A single tyrosine is the only aromatic residue in this binding site on an amino acid-binding ACT domain protein from Spirochaetales. It shares the surface with several isoleucines and three arginines.

The target sequence: MKQQVLVTAVGKDRIGIVDDLSKEILDRSCNIEESRMALLGGDFAILLLISGPADRLARLIKDKNLLENRLQLTIQMGYTAASPNTINAIPYILESSSLDTPGIVHSVSTVLRRYGINITDLETNTESAPMTGAPLFIIKAQLLIPTDVSIISLRKELEELELNYNLDLRLRPAM

The starting design, a 72-residue minibinder: QPPEPFVPTNDPDEIYRNVFGGKPPDPPELDWFVEEDDDDLEYFLEVDHEGRHFAFQLTTEDALEAAVAKLQ

A model of the two together, with the target as the first chain:
């Protein structure tokens, strides 16, 4: 079981920040296994899952303050380990759109929590409706739905959310 | 071999065996739907049976109809 480090970094957006950060990791004989990055407002945020020899990972962590100063980022680092796979789950994609209604993310996530469903990726944004220009709130989520969850019961509860919150919601298996 | 929880297949016999394991069962609950993706339609069949959920992806309406008929 290999040991890994989760790196989180936040700072002002600039050209070359991903290249600079990845070079610092490569120079320390570490490898980027997974990453997620977003520009939100004027800020850059990235999550990195890093692997490497134990002594190299320890050196990377020791250099946190050096990297913060060199890259002008706020950085956190912590050891983590690969989670055991959820063996009996099906990946799903959930997409929804609605007019501006507060609490929709909470309402959807509450149903998912009640069914023991893991959300593995979540993105939300606001778009303009094609016909009216009104703001649409968009949710895109990747889910792992356990095989012992009744999918038909889940879909009935999600239909109730659609009616109660005037949502357009789609749920489909992935891959 | 344990049944696969997500199977791309058009074969209604494979779907039947994956869901039922060769014995006549209580009727499963079924749901199906169609998704449009650019140039093509994608067909999905979802099954709840004996506390387990299965999903199948099919490429044609005829395959979906055959699978539904096979399961009831």
């Amino acid at each position: 079981m290999k040991q890994q480090v989760l790196v989180t970094a936040v700072g002002k957006d600039r050209i070359g920040i991903v290249d600079d950060l990845s070079k610092e990791i490569l120079d320390r004989s570490c490898n980027i296994e997974e990453s997620r990055m977003a520009l939100l407002g004027g800020d850059f945020a990235i999550l990195l899952l890093i692997s490497g020899p134990a002594d190299r990972l320890a050196r990377l962590i020791k250099d946190k303050n050096l990297l913060e100063n060199r890259l002008q980022l706020t950085i956190q680092m912590g050891y983590t380990a690969a989670s055991p796979n959820t063996i009996n789950a099906i990946p799903y994609i959930l997409e929804s759109s609605s007019l501006d209604t507060p609490g929709i993310v909470h309402s959807v996530s509450t149903v998912l929590r009640r069914y023991g469903i893991n959300i593995t990726d979540l993105e939300t944004n606001t778009e303009s409706a094609p016909m009216t220009g009104a703001p649409l709130f968009i949710i895109k989520a990747q889910l792992l739905i356990p095989t012992d969850v009744s999918i038909i019961s889940l879909r009935k509860e999600l239909e109730e959310l659609e009616l109660n919150y005037n949502l357009d919601l789609r749920l489909r298996p992935a891959m | 071999q344990p049944p696969e929880p997500f199977v791309p297949t058009n074969d209604p016999d494979e779907i039947y065996r994956n869901v039922f394991g060769g014995k006549p069962p209580d009727p499963p609950e079924l749901d199906w739907f169609v998704e449009e993706d650019d140039d093509d339609l994608e067909y999905f069949l979802e099954v709840d049976h004996e506390g387990r959920h299965f999903a199948f992806q099919l490429t044609t309406e005829d395959a979906l109809e055959a699978a539904v008929a096979k399961l009831q």

Each candidate makes one or more replacements in the baseline, the best binder so far. Every structure and every effect on binding here is predicted by computer rather than measured.

## Candidate 1: Tyr16Arg

Tyr16, in the binder's first helix, has no steady contact with the target. After Tyr16Arg, the predicted interface is about as stable as before. Arginine finds no partner either, which may explain the tie, and the starting design remains the baseline.

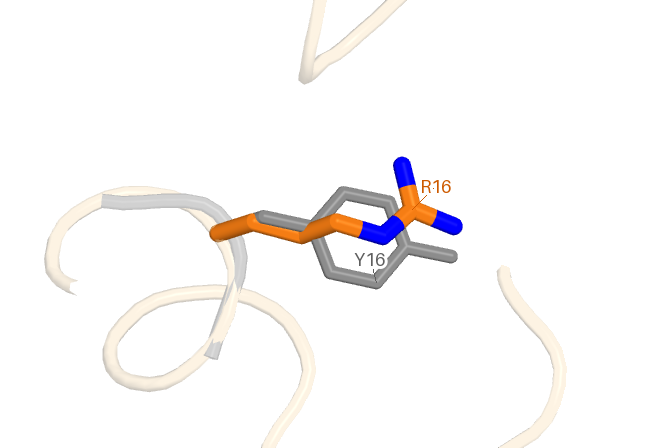
Tyr16Arg, with the old side chain gray and the new one orange; target residues, blue when shown, are too distant to appear. Here and below, any dashes link polar atoms that lie close in one sampled model; the text counts only contacts that most of the models share.

## Candidate 2: Glu35Lys

Glu35, on the binder's second strand, forms a salt bridge with target Arg170 and rests against Arg172. Glu35Lys is predicted to hurt binding. No reliable bound arrangement emerges, probably because a positive charge now faces two arginines. Glutamate stays.

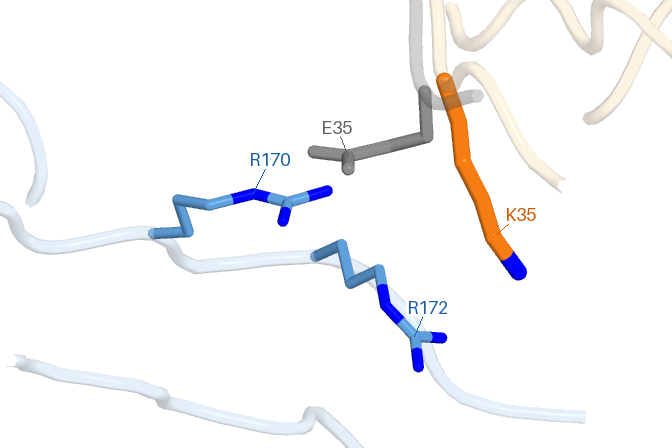
Glu35Lys beside target Arg170 and Arg172.

## Candidate 3: Phe6Leu, Phe44Leu and Phe54Met

Three strand phenylalanines change together. Phe6 lies against target Ile90, Pro173, Ala174 and Met175, Phe44 meets Pro173, and Phe54 grazes Ile90.

The binder is expected to lose affinity, and it cannot be placed on the target with confidence. Losing broad aromatic surfaces may weaken the packing, but no single replacement can be blamed. None is kept.

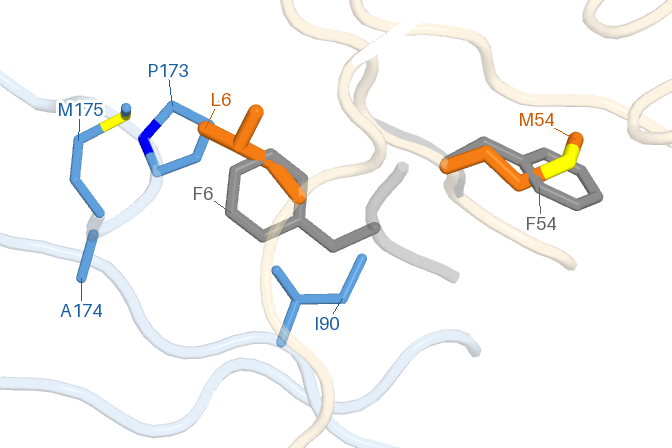
Phe6Leu and Phe54Met with target Ile90, Pro173, Ala174 and Met175.

## Candidate 4: Leu30Thr

Leu30, on the second strand, only brushes target Ile152. Leu30Thr makes for an essentially unchanged binder in the prediction. Threonine touches Ile152 just as lightly, suggesting a peripheral position, and binder His53 loses its packing against target Tyr92 at no apparent cost. The baseline keeps leucine.

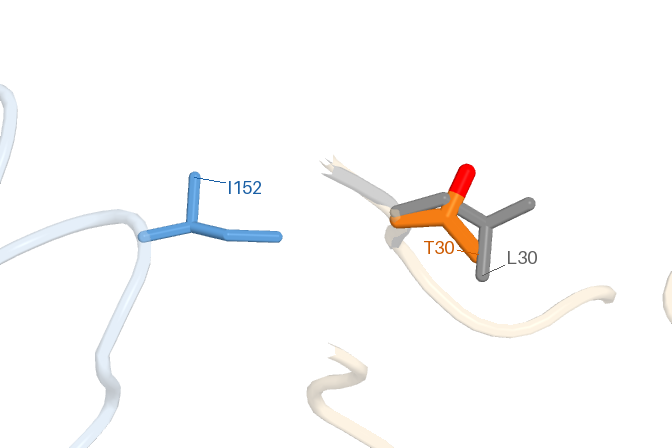
Leu30Thr near target Ile152.

## Candidate 5: Pro8Gln, Asp31His and Gln57Met

Pro8 and Gln57, on the first and fourth strands, make no lasting target contact. Asp31, on the second, skims target Ile152 and Arg155. With all three replaced, the modelled interface is more stable.

His31 settles against both of those residues and hydrogen bonds to Arg155. Gln8 just reaches target Met175, while Met57 has no steady partner. The histidine ring is a tempting explanation, but its contribution is not isolated. All three replacements enter the baseline.

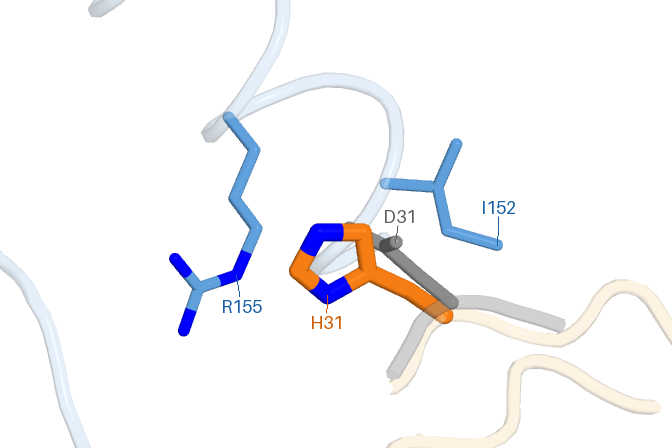
Asp31His with target Ile152 and Arg155.

## Candidate 6: Phe54Leu

Phe54, on the fourth strand, makes only glancing contact with target Ile90. Phe54Leu seems to help predicted binding and is carried forward. Leucine's contact is equally faint, so the contacts do not explain the gain.

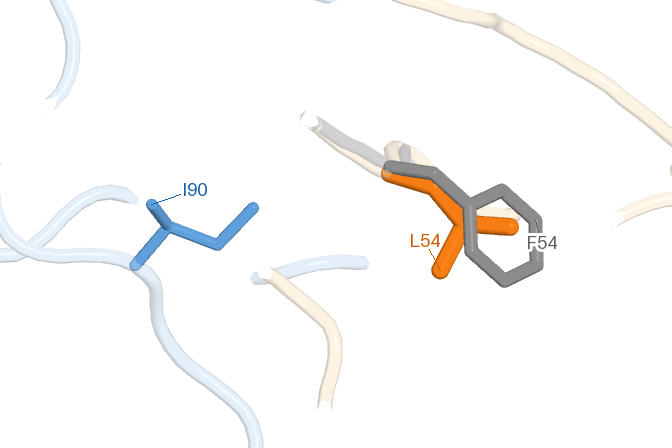
Phe54Leu near target Ile90.

## Candidate 7: Phe33Tyr

Phe33, on the second strand, lies against target Arg155 and Arg172. Phe33Tyr brings a large loss in computed affinity and is dropped. Tyrosine still packs against Arg155 and adds a hydrogen bond to it, but loses Arg172. The extra hydroxyl may be hard to accommodate here.

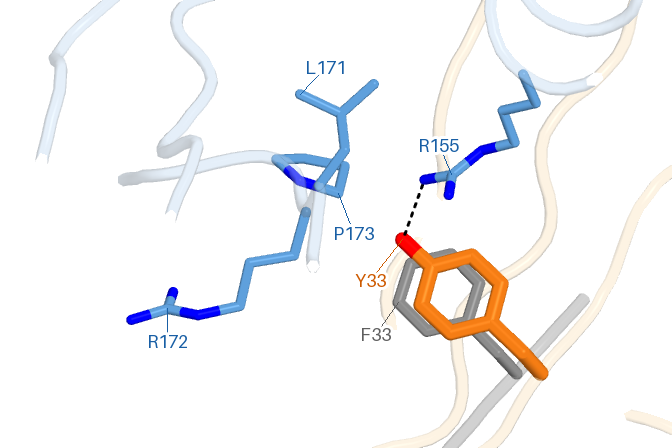
Phe33Tyr among target Arg155, Leu171, Arg172 and Pro173.

## Candidate 8: Thr59Ser

Thr59 sits in a binder loop without steady target contact. Thr59Ser makes for a better predicted binder and joins the baseline. Serine does not engage the target either, but nearby binder Met57 now packs against target Met175. Removing a methyl group may let this stretch settle differently.

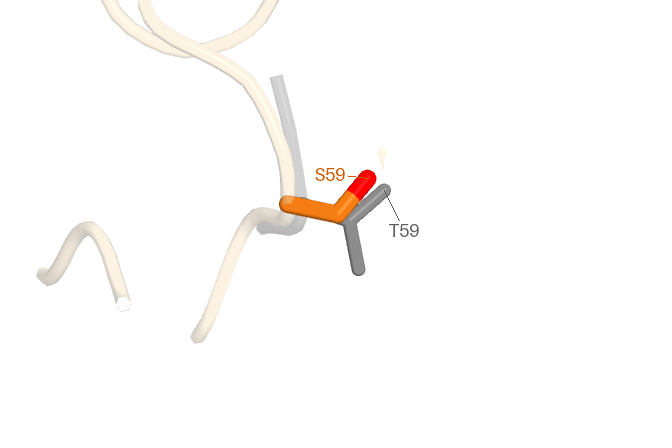
Thr59Ser, with no target residue close enough to draw.

## Candidate 9: Tyr16Arg

Tyr16Arg returns on the updated baseline, where the helix tyrosine still has no target partner. This time the predicted interface is far less stable, so tyrosine stays.

Arginine again makes no steady contact, but binder Phe44 loses its packing against target Arg172. The effect is presumably indirect, and it shows that a replacement tolerated in one sequence can be costly in a close relative.

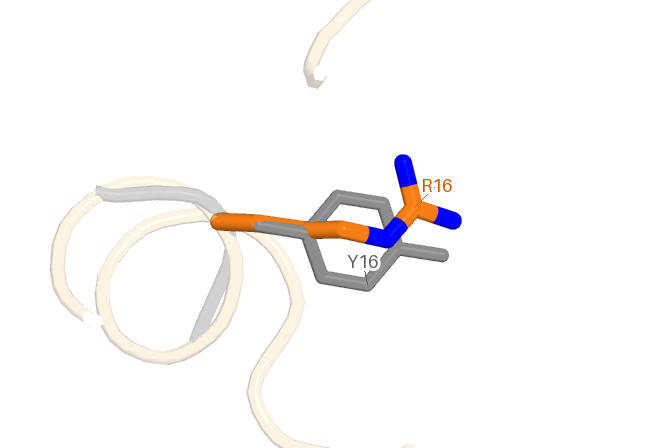
Tyr16Arg, with no target residue within drawing range.

## Candidate 10: Phe44Leu

Phe44, on the third strand, rests against target Arg172 and Pro173. On its own, Phe44Leu is predicted to hurt binding badly and is set aside. Leucine retains only Pro173, probably because it lacks the reach and flat face to cover both.

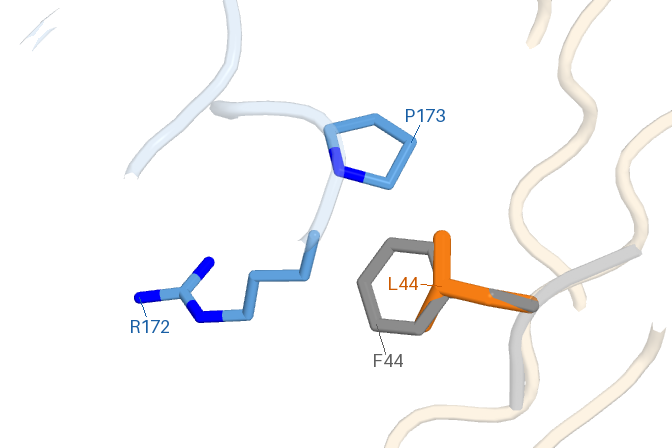
Phe44Leu with target Arg172 and Pro173.

## Candidate 11: Phe33Tyr

Phe33 still contacts target Arg155 and Arg172 in the baseline carrying Ser59. Phe33Tyr again shows a large loss in expected affinity and is not kept. Here tyrosine preserves both contacts and hydrogen bonds to Arg155, so losing Arg172 cannot explain both results. The hydroxyl itself may carry a cost that the contacts do not reveal.

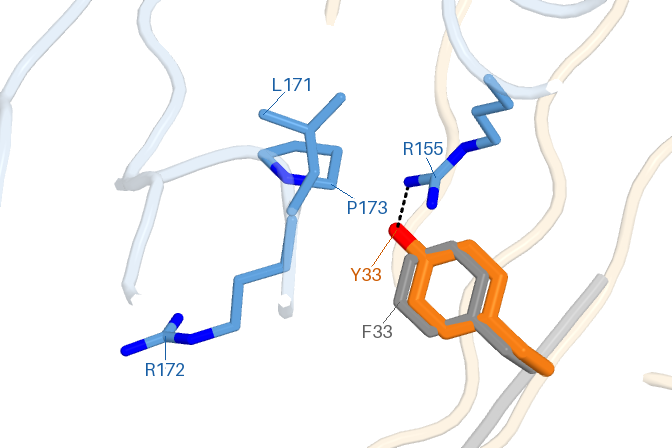
Phe33Tyr beside target Arg155, Leu171, Arg172 and Pro173.

## Candidate 12: His53Leu

His53, on the fourth strand, nestles among target Ile90, Tyr92, Ile145 and Ile151. It hydrogen bonds to Tyr92 and the backbone of Val149, while its own backbone pairs with that of Thr147.

His53Leu makes for a far worse predicted binder, with no dependable placement on the target. Leucine is hydrophobic like the isoleucines, but this pocket probably also needs side-chain hydrogen bonds. Histidine stays.

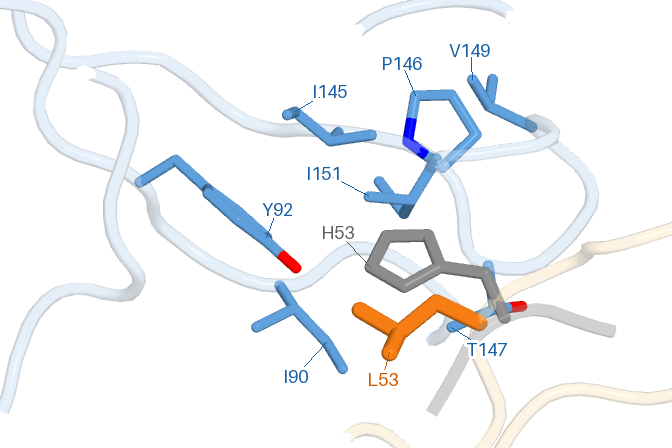
His53Leu among target Ile90, Tyr92, Ile145, Thr147, Val149 and Ile151.

## Candidate 13: His53Ser

His53Ser puts a small polar residue in place of the same histidine, in the pocket by target Tyr92. The modelled interface is far less stable, and the baseline stands. Serine holds only target Thr147, through packing and the backbone hydrogen bond. Together with the leucine result, this suggests that the pocket needs both bulk and polarity.

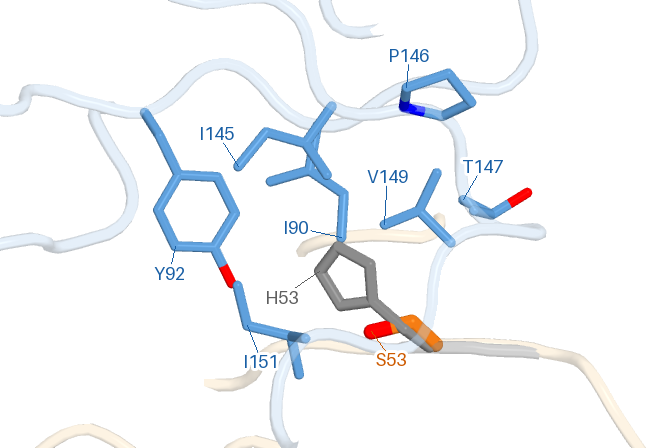
His53Ser among target Ile90, Tyr92, Ile145, Thr147, Val149 and Ile151.

## Candidate 14: Phe6Gly

Phe6, on the first strand, covers target Ile90, Pro173, Ala174 and Met175. Phe6Gly is predicted to hurt binding severely and is discarded.

Glycine only grazes Ile90 and Met175. Binder Pro5 also loses target Ile90 and Thr147, and binder His53 stops packing against Tyr92. New contacts, from His53 to the target's Pro146 backbone and from binder Ala55 to Ile90, apparently cannot make up for an uncovered hydrophobic patch and a more flexible strand.

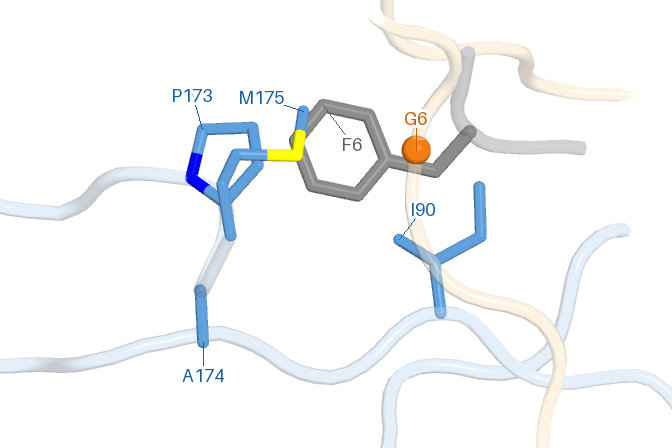
Phe6Gly with target Ile90, Pro173, Ala174 and Met175.

## Candidate 15: Leu30Ile, Phe33Arg and Glu46Asp

Leu30 brushes target Ile152, and Phe33 lies against target Arg155 and Arg172. Glu46, on the third strand, packs against target Tyr92 and Ile151, hydrogen bonds to Tyr92 and forms a salt bridge with Arg155.

Together, the replacements bring a large loss in predicted affinity and leave the bound arrangement uncertain. Arg33 may repel the target's arginines, and aspartate may be too short for glutamate's partners, but the effects cannot be separated. None is kept.

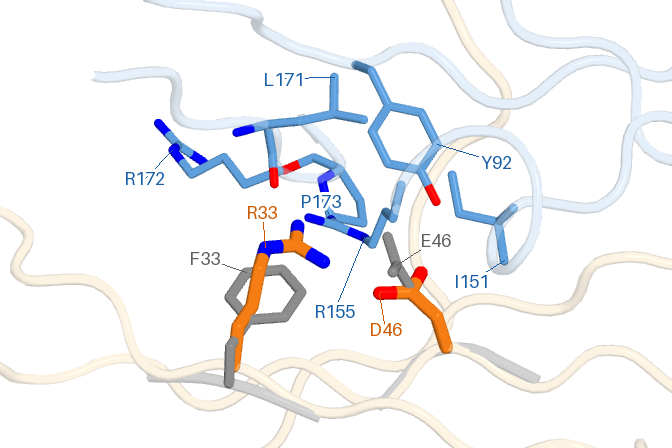
Glu46Asp and Phe33Arg, laid onto the baseline's pose, with target Tyr92, Ile151, Arg155 and Arg172.

## What this target wants

The best design carries Pro8Gln, Asp31His, Phe54Leu, Gln57Met and Thr59Ser. It is predicted to bind far better than the starting design, with a confidently modelled interface.

Its sequence: QPPEPFVQTNDPDEIYRNVFGGKPPDPPELHWFVEEDDDDLEYFLEVDHEGRHLAFMLSTEDALEAAVAKLQ

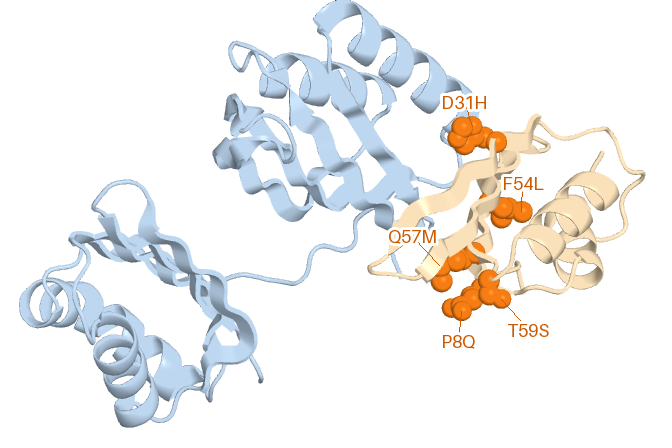
The final complex, with the target pale blue, the binder pale orange and side chains that differ from the start as orange spheres.

The predictions favor a histidine at binder position 53, filling the pocket by target Tyr92 and supplying hydrogen bonds. They favor phenylalanine at position 6 over the target's Ile90 patch, at 33 against Arg155 and Arg172, and at 44 against Arg172 and Pro173. Binder Glu35 and Glu46 complement target Arg170 and Arg155, although Glu46 is never tested alone.

Around this core, the binder does better in the predictions with Leu54, with Ser59, and with Gln8, His31 and Met57 as a group. The changes to avoid are shrinking the rings at positions 6, 44 and 53, adding a hydroxyl at 33, and placing positive charge opposite the target's arginines. Even a replacement away from the interface, such as Tyr16Arg, needs a fresh test whenever the baseline changes.